# Fitting a minibinder to a helical surface of an Enterococcus protein

The surface covered by the binder was a mostly helical patch on a DUF1643 domain-containing protein from Enterococcus. Leucine and threonine side chains offered nonpolar contact there, alongside charged residues and accessible backbone groups. The binder, 66 residues long, met this patch with β-strands and their loops.

Target sequence: MINKQLITIKSEAWSDETNTHRYVLRREWFEGTEDKKGNLAAVVTIRPSSTSPYTEDLTMMLIEKNVRQLGFSGFIAVNLFSSIEAKDRASFLKGMDKQSLEVFTTVLSEKRISQIIFAVGSIVKTNSVAMDQTKRCYNLLTPKQKKLTKVLVNSTGAIAHPLSVYARKKWLLGKTECLFSKAGDLAKK

Starting binder sequence: ELSLTIYLYRTEDGKYEIMVFQYGDSYRWVLFDKNNRIIKMGEATKKELKKYLKSFKKLILIRKTN

In silico complex, binder last:
Amino acid sequence: MINKQLITIKSEAWSDETNTHRYVLRREWFEGTEDKKGNLAAVVTIRPSSTSPYTEDLTMMLIEKNVRQLGFSGFIAVNLFSSIEAKDRASFLKGMDKQSLEVFTTVLSEKRISQIIFAVGSIVKTNSVAMDQTKRCYNLLTPKQKKLTKVLVNSTGAIAHPLSVYARKKWLLGKTECLFSKAGDLAKK
Amino acid sequence: ELSLTIYLYRTEDGKYEIMVFQYGDSYRWVLFDKNNRIIKMGEATKKELKKYLKSFKKLILIRKTN
């Protein structure tokens, strides 16, 4: 006997008219053809690699894998910075636009979101522009959204990026206080 | 239950834009320069926001999004 399983994956990207900014990558999965509209995780990252809904860079692959492992039926990825074509790190960090903030607040109002995850890595502790943007995005959240918010951390409670060795195999989620503590402080569960 | 309303204002001289995020009686605002860079932001009550917006000579409402 041969077992056959059908998995449906939906992927949607929102970008600007010039395809130089990506604001949202939404990806959902379910068995068969019937969308049961399970819970979603919102994932906040630093910046996008591509405007395509087919994006499969290693960061997105690890987000998808780990969000599925956490039991969600999909994710909505949003970014601290929306520009994809900046070659100068300082320039891309200054490229935040009004539309990014508007989309961020609007898309995070999605009723199916049951968790918000800051997967931003330690750059937010060592770069003041990244830290300031993290504070801005967090402070736009409602109290209800803040209760749903966690931070990707390593086993010592320090902020981790999806590409870090400790986060590649299993995600640990910590409290948001680690976003705002000094660089030497560690967040604990 | 609170819903989000977003207002975008522009100063008449075109030097600044202010984006306002309304959640019921709570407001957050973001000030942009003409190059689309954030200058500052803050939280406000309706009264504080009204006072802040009036500190600009004249504002033009560009759009409102629910």

All structures and outcomes described here were computed predictions, and none was measured in a laboratory.

At the start, binder F21 lay against target L101, T105 and L140, while binder V30 also touched L101. Binder L8, E17, M19 and F32 gathered around target K98, and binder R28 and M41 reached the stretch from target R136 to L140. Each trial introduced two mutations into the working design, meaning the best design so far. Mutations always refer to the binder, and residues numbered above 66 belong to the target.

## Trial 1: L8P and F21Y

The combination of L8P and F21Y was predicted to be damaging. L8 had rested on target K98, and F21 on L101, T105 and L140, but the variant could not be placed reliably. Proline may have disrupted the first strand, and the tyrosine hydroxyl may have been costly to bury among leucines.

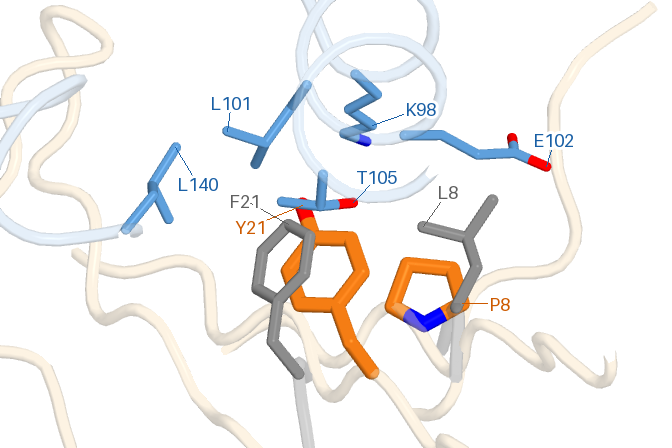
L8P and F21Y are shown near target K98, L101, T105 and L140, with old side chains gray, new ones orange and target residues blue. Only one of the repeated predictions is pictured each time, with dashes for its possible hydrogen bonds; the text follows the consensus of the predictions, so the two can differ.

## Trial 2: L4D and F21Y

Pairing L4D with F21Y reduced predicted binding. Loop residue L4 had leaned on target T105, which F21 also touched. No dependable binding geometry emerged, possibly because both mutations added polarity where nonpolar groups had met the target.

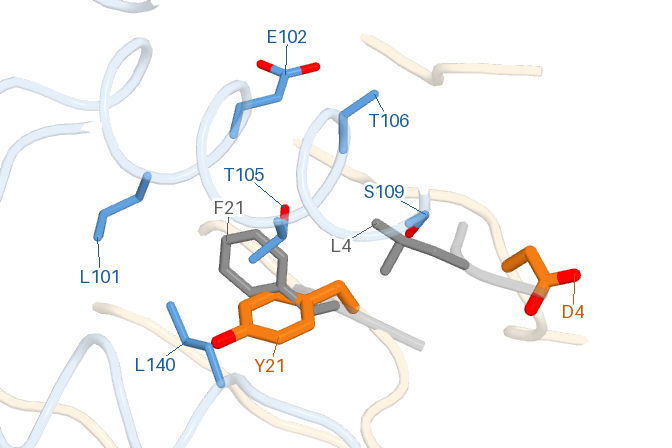
L4D and F21Y are overlaid on the earlier pose, beside target L101, T105 and L140.

## Trial 3: L8A and F32H

L8A with F32H was disfavored by the calculation. Both original side chains had contacted target K98, whose long hydrocarbon stem can support hydrophobic packing. The variant's position was uncertain, but a short alanine and a polar histidine would plausibly cover that stem less well.

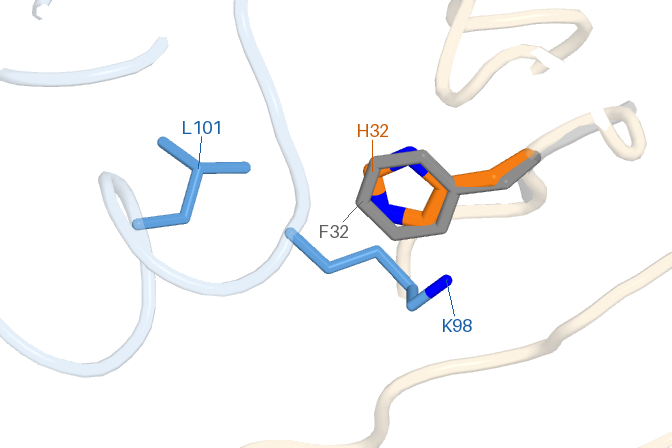
F32H is superimposed on the earlier pose, near target K98 and L101.

## Trial 4: V30I and F32E

The variant carrying V30I and F32E was inferior by the score. On the third strand, V30 had touched target L101 and F32 had touched K98. Although glutamate can pair with lysine, no convincing complex resulted, perhaps owing to the lost ring or the extra bulk at position 30.

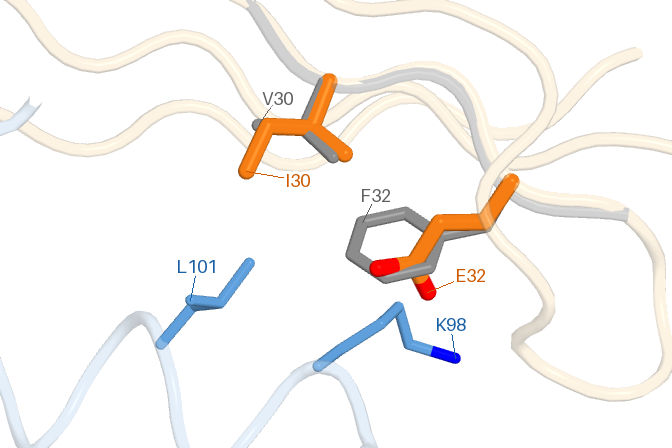
V30I and F32E are laid onto the earlier pose, facing target K98 and L101.

## Trial 5: I6N and M19F

With I6N and M19F, predicted affinity decreased. I6 had lain against target E102, and M19, on the second strand, against K98 and E102. The new contacts could not be established. Asparagine's low preference for strands and phenylalanine's rigid bulk were both possible causes.

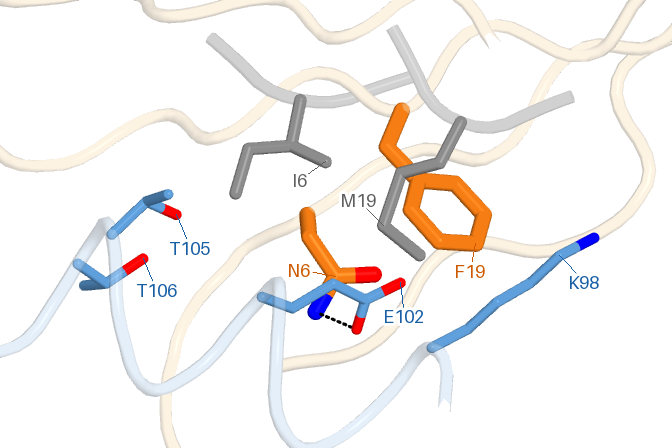
I6N and M19F appear with target K98, E102, T105 and T106.

## Trial 6: E1D and R28P

E1D and R28P together were predicted to be damaging, so the starting sequence remained the working design. E1 had only grazed target K111, whereas R28 had hydrogen-bonded to the N139 backbone and rested on L140. The variant found no reliable placement. Proline was the likelier cause, since it lacks arginine's reach and interrupts hydrogen bonding between strands.

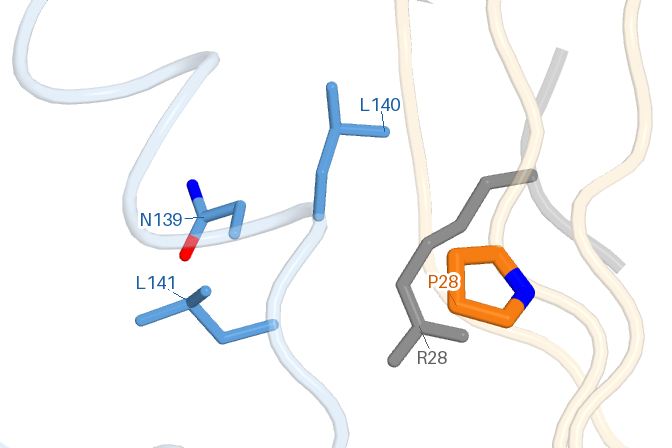
R28P is drawn beside target N139, L140 and L141.

## Trial 7: L2E and M19L

L2E with M19L improved predicted binding, and both entered the working design. Loop position 2 had no lasting target contact before or after. L19 kept the contact with target E102 but in this prediction lost K98, while binder F21 gained contact with E102. Leucine may have let its neighbor settle more closely, although a contribution from L2E could not be excluded.

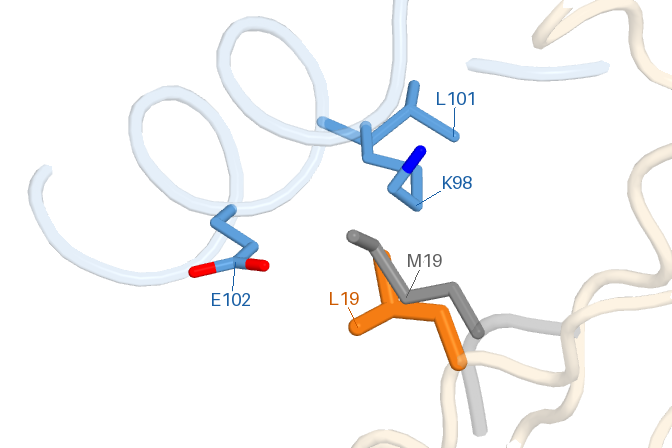
M19L is shown with target K98, L101 and E102.

## Trial 8: L4V and E17H

L4V and E17H gave a variant that was inferior by the score. The shorter V4 scarcely reached target T105, and H17 stayed against K98 without the former salt bridge. Binder F21 also lost its E102 contact. Gains elsewhere, including a hydrogen bond from binder Y23 to the target L140 backbone, apparently did not compensate.

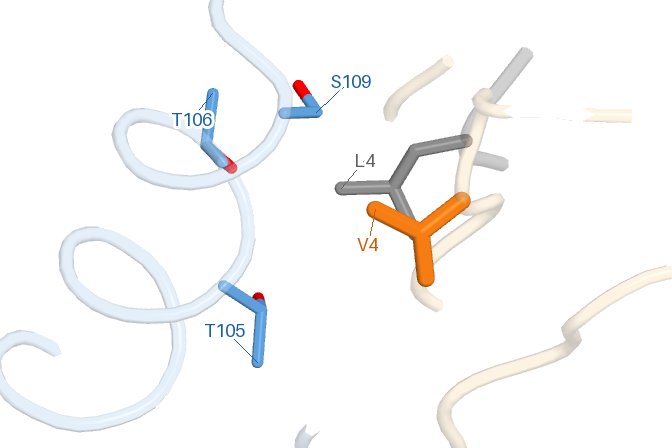
L4V is seen next to target T105, T106 and S109.

## Trial 9: E1D and S26D

E1D combined with S26D was predicted to be advantageous, and the pair was carried forward. Neither position had held a steady target contact in the working design. Now D1 formed a salt bridge with target K144, and D26, on the third strand, brushed P143. The charge pair offered a plausible explanation, and the result strengthened the suspicion against R28P in trial 6.

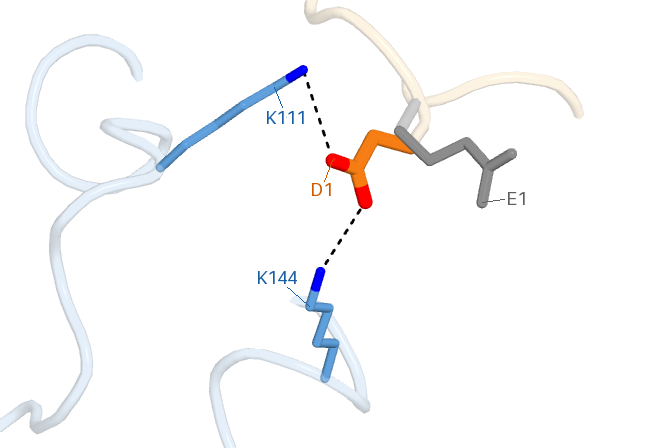
E1D appears with target K111 and K144.

## Trial 10: M41S and K54S

After M41S and K54S, predicted affinity decreased. M41, on the fourth strand, had spanned target R136, N139 and L140, whereas serine made only a hydrogen bond to R136. Binder R28 lost a hydrogen bond to the L141 backbone, and binder E43 a salt bridge to K146. Helix position 54 made no steady target contact, so the missing methionine probably mattered more.

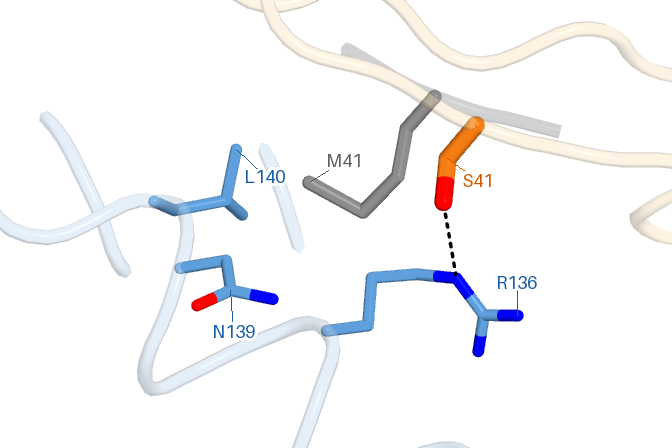
M41S is shown facing target R136, N139 and L140.

## Trial 11: L4H and F32M

The pair L4H and F32M was disfavored by the calculation. H4 touched target T105 and T106 and hydrogen-bonded to T105, while M32 remained on K98. Binder L19 gained contact with L101, but V30 lost it, and binder N36 parted from D97. Removing the ring may have loosened the third strand's fit, outweighing the new hydrogen bond.

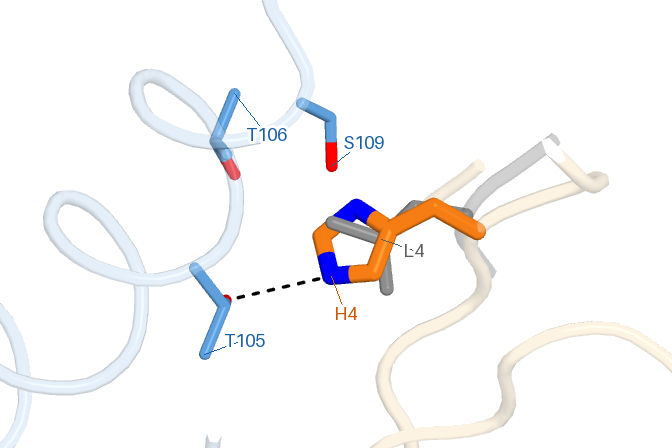
L4H is drawn near target T105, T106 and S109.

## Trial 12: L4R and L19I

L4R with L19I greatly reduced predicted binding. R4 kept the contact with target T105 and added packing and a hydrogen bond at T106. I19 touched K98 and E102, as L19 by then did. Apart from a lost salt bridge between binder E43 and target K146, the contacts did little to explain so large a decline.

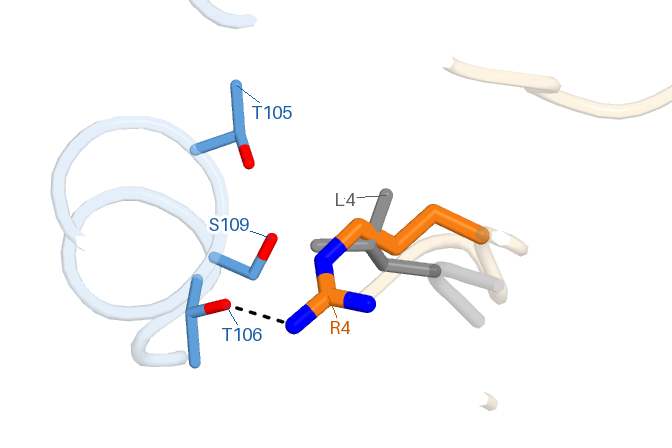
L4R is displayed alongside target T105, T106 and S109.

## Trial 13: E17D and T45N

The variant with E17D and T45N was superior by the score and became the working design. D17 preserved both the packing and the salt bridge with target K98, and loop position 45 remained without steady contact. The shorter acid may have held the lysine with less flexibility, but the contacts themselves revealed no reason for the gain.

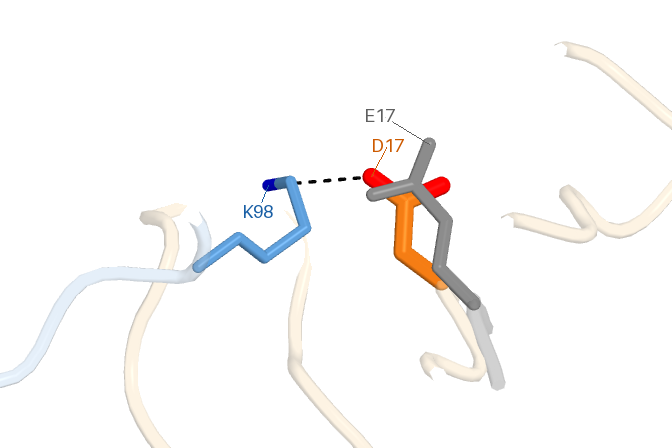
E17D is shown with target K98.

## Trial 14: D17W and M41T

D17W and M41T were predicted to be severely damaging. Tryptophan lay against target K98 but could not form the salt bridge. Threonine merely grazed R136, where methionine had covered R136, N139 and L140. As in trials 8 and 10, the loss of the acid or of the long nonpolar side chain seemed costly, and here both were gone.

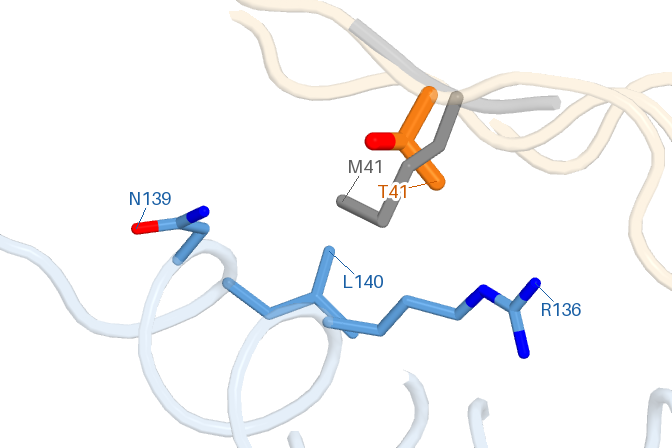
M41T appears beside target R136, N139 and L140.

## Trial 15: L4N and V30I

With L4N and V30I, predicted affinity decreased sharply. Packing on target T105 and L101 gave way to glancing contacts, from N4 to T105 and S109 and from I30 to L101 and L140. Binder F32 and N36 left target D97, and R28 lost its bond to the L141 backbone, although Y23 gained one to that of L140. The larger isoleucine may have displaced the sheet, but its effect was not isolated.

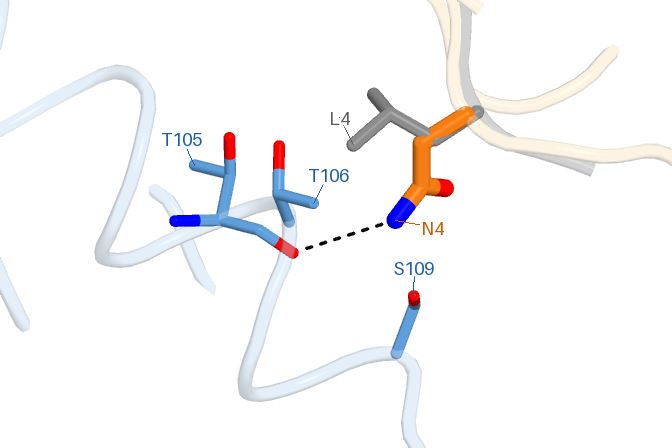
L4N is seen with target T105, T106 and S109.

## Trial 16: L19F and R28H

L19F together with R28H was strongly disfavored by the calculation. F19 stayed on target K98 but exchanged E102 for L101. H28 kept the hydrogen bond to the N139 backbone and bonded to L140 in place of L141. Binder F21 lost contact with L140, N36 lost a hydrogen bond to K98, and R10 approached that lysine's like charge. The new rings appeared to fit at their neighbors' expense.

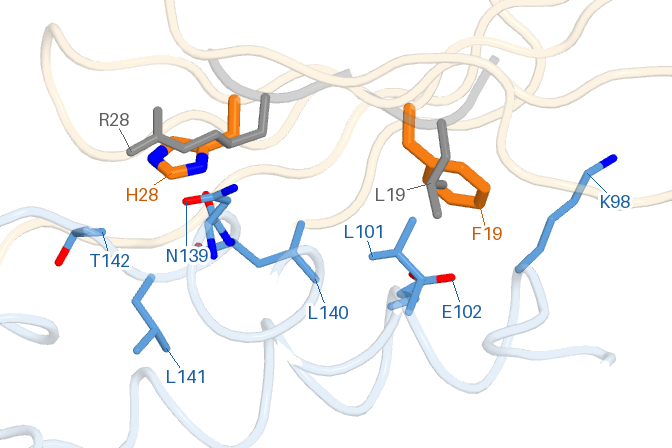
L19F and R28H are drawn with target K98, L101, E102 and N139 through T142.

## Trial 17: L8D and R28H

L8D and R28H produced a variant far inferior by the score. L8 had rested on target K98, and R28 had bonded to the backbone at N139 and L141. No trustworthy arrangement was found for the variant. Aspartate, like proline and alanine earlier, probably could not replace leucine's packing, although R28H may also have been responsible.

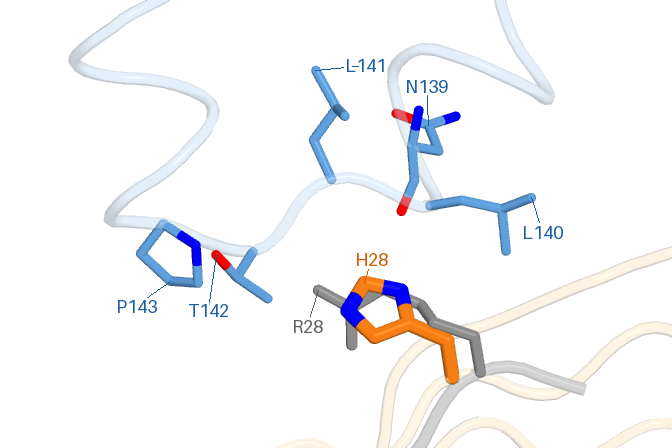
R28H is shown along target N139 through P143.

## Trial 18: F32Y and T65K

F32Y with T65K increased predicted affinity, and both were kept. Y32 retained the ring's contacts with target D97 and K98 and added hydrogen bonds to the backbone of M96 and D97. Position 65, on the fifth strand, had no steady target contact in either form. Tyrosine was therefore the likelier contributor: unlike histidine, glutamate or methionine, it preserved the six-membered ring while supplying a hydroxyl.

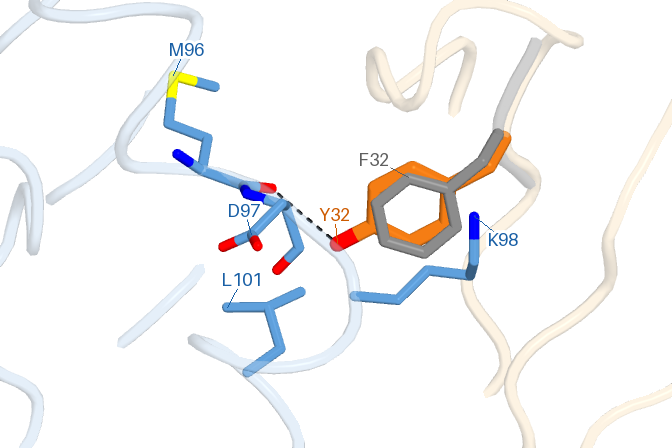
F32Y appears with target M96, D97, K98 and L101.

## The final design and the target's preferences

The best design came from trial 18 and carried E1D, L2E, E17D, M19L, S26D, F32Y, T45N and T65K. It was far superior to the start by the score, and its interface was predicted with confidence.

Final binder sequence: DESLTIYLYRTEDGKYDILVFQYGDDYRWVLYDKNNRIIKMGEANKKELKKYLKSFKKLILIRKKN

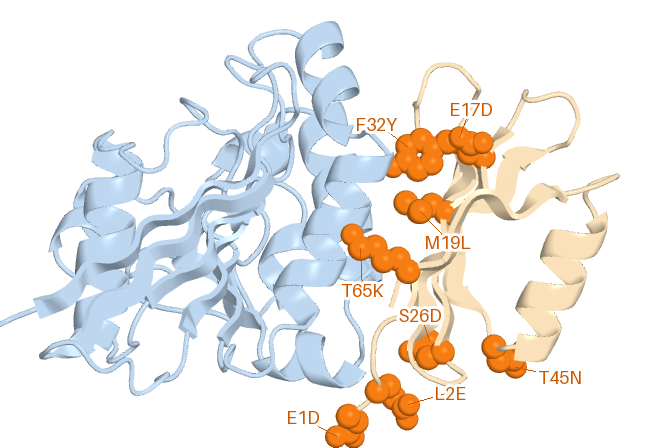
The whole final complex is shown with the target pale blue, the binder pale orange and side chains that differ from the start as orange spheres.

Because mutations came in pairs, preferences at single positions remained inferences. Around target K98, the predictions favored leucine at binder positions 8 and 19, an acid at 17, with aspartate preferred, and tyrosine at 32 to reach the nearby backbone. Across target L101, T105 and L140, they favored nonpolar packing by binder L4, F21 and V30, with I6 and the R63 salt bridge retained at neighboring E102. Along target R136 to L141, they favored long side chains: methionine at 41 for packing and arginine at 28 for backbone hydrogen bonds. Acids at binder positions 1, 2 and 26 accompanied gains, but were not among the final interface contacts.

The predictions argued against proline in the strands, removal of the charge at 17, small polar residues at 41, phenylalanine or isoleucine at 19, tyrosine at 21, isoleucine at 30, and shorter or polar replacements for L4. Overall, they favored adding hydrogen bonds where the existing nonpolar packing was preserved.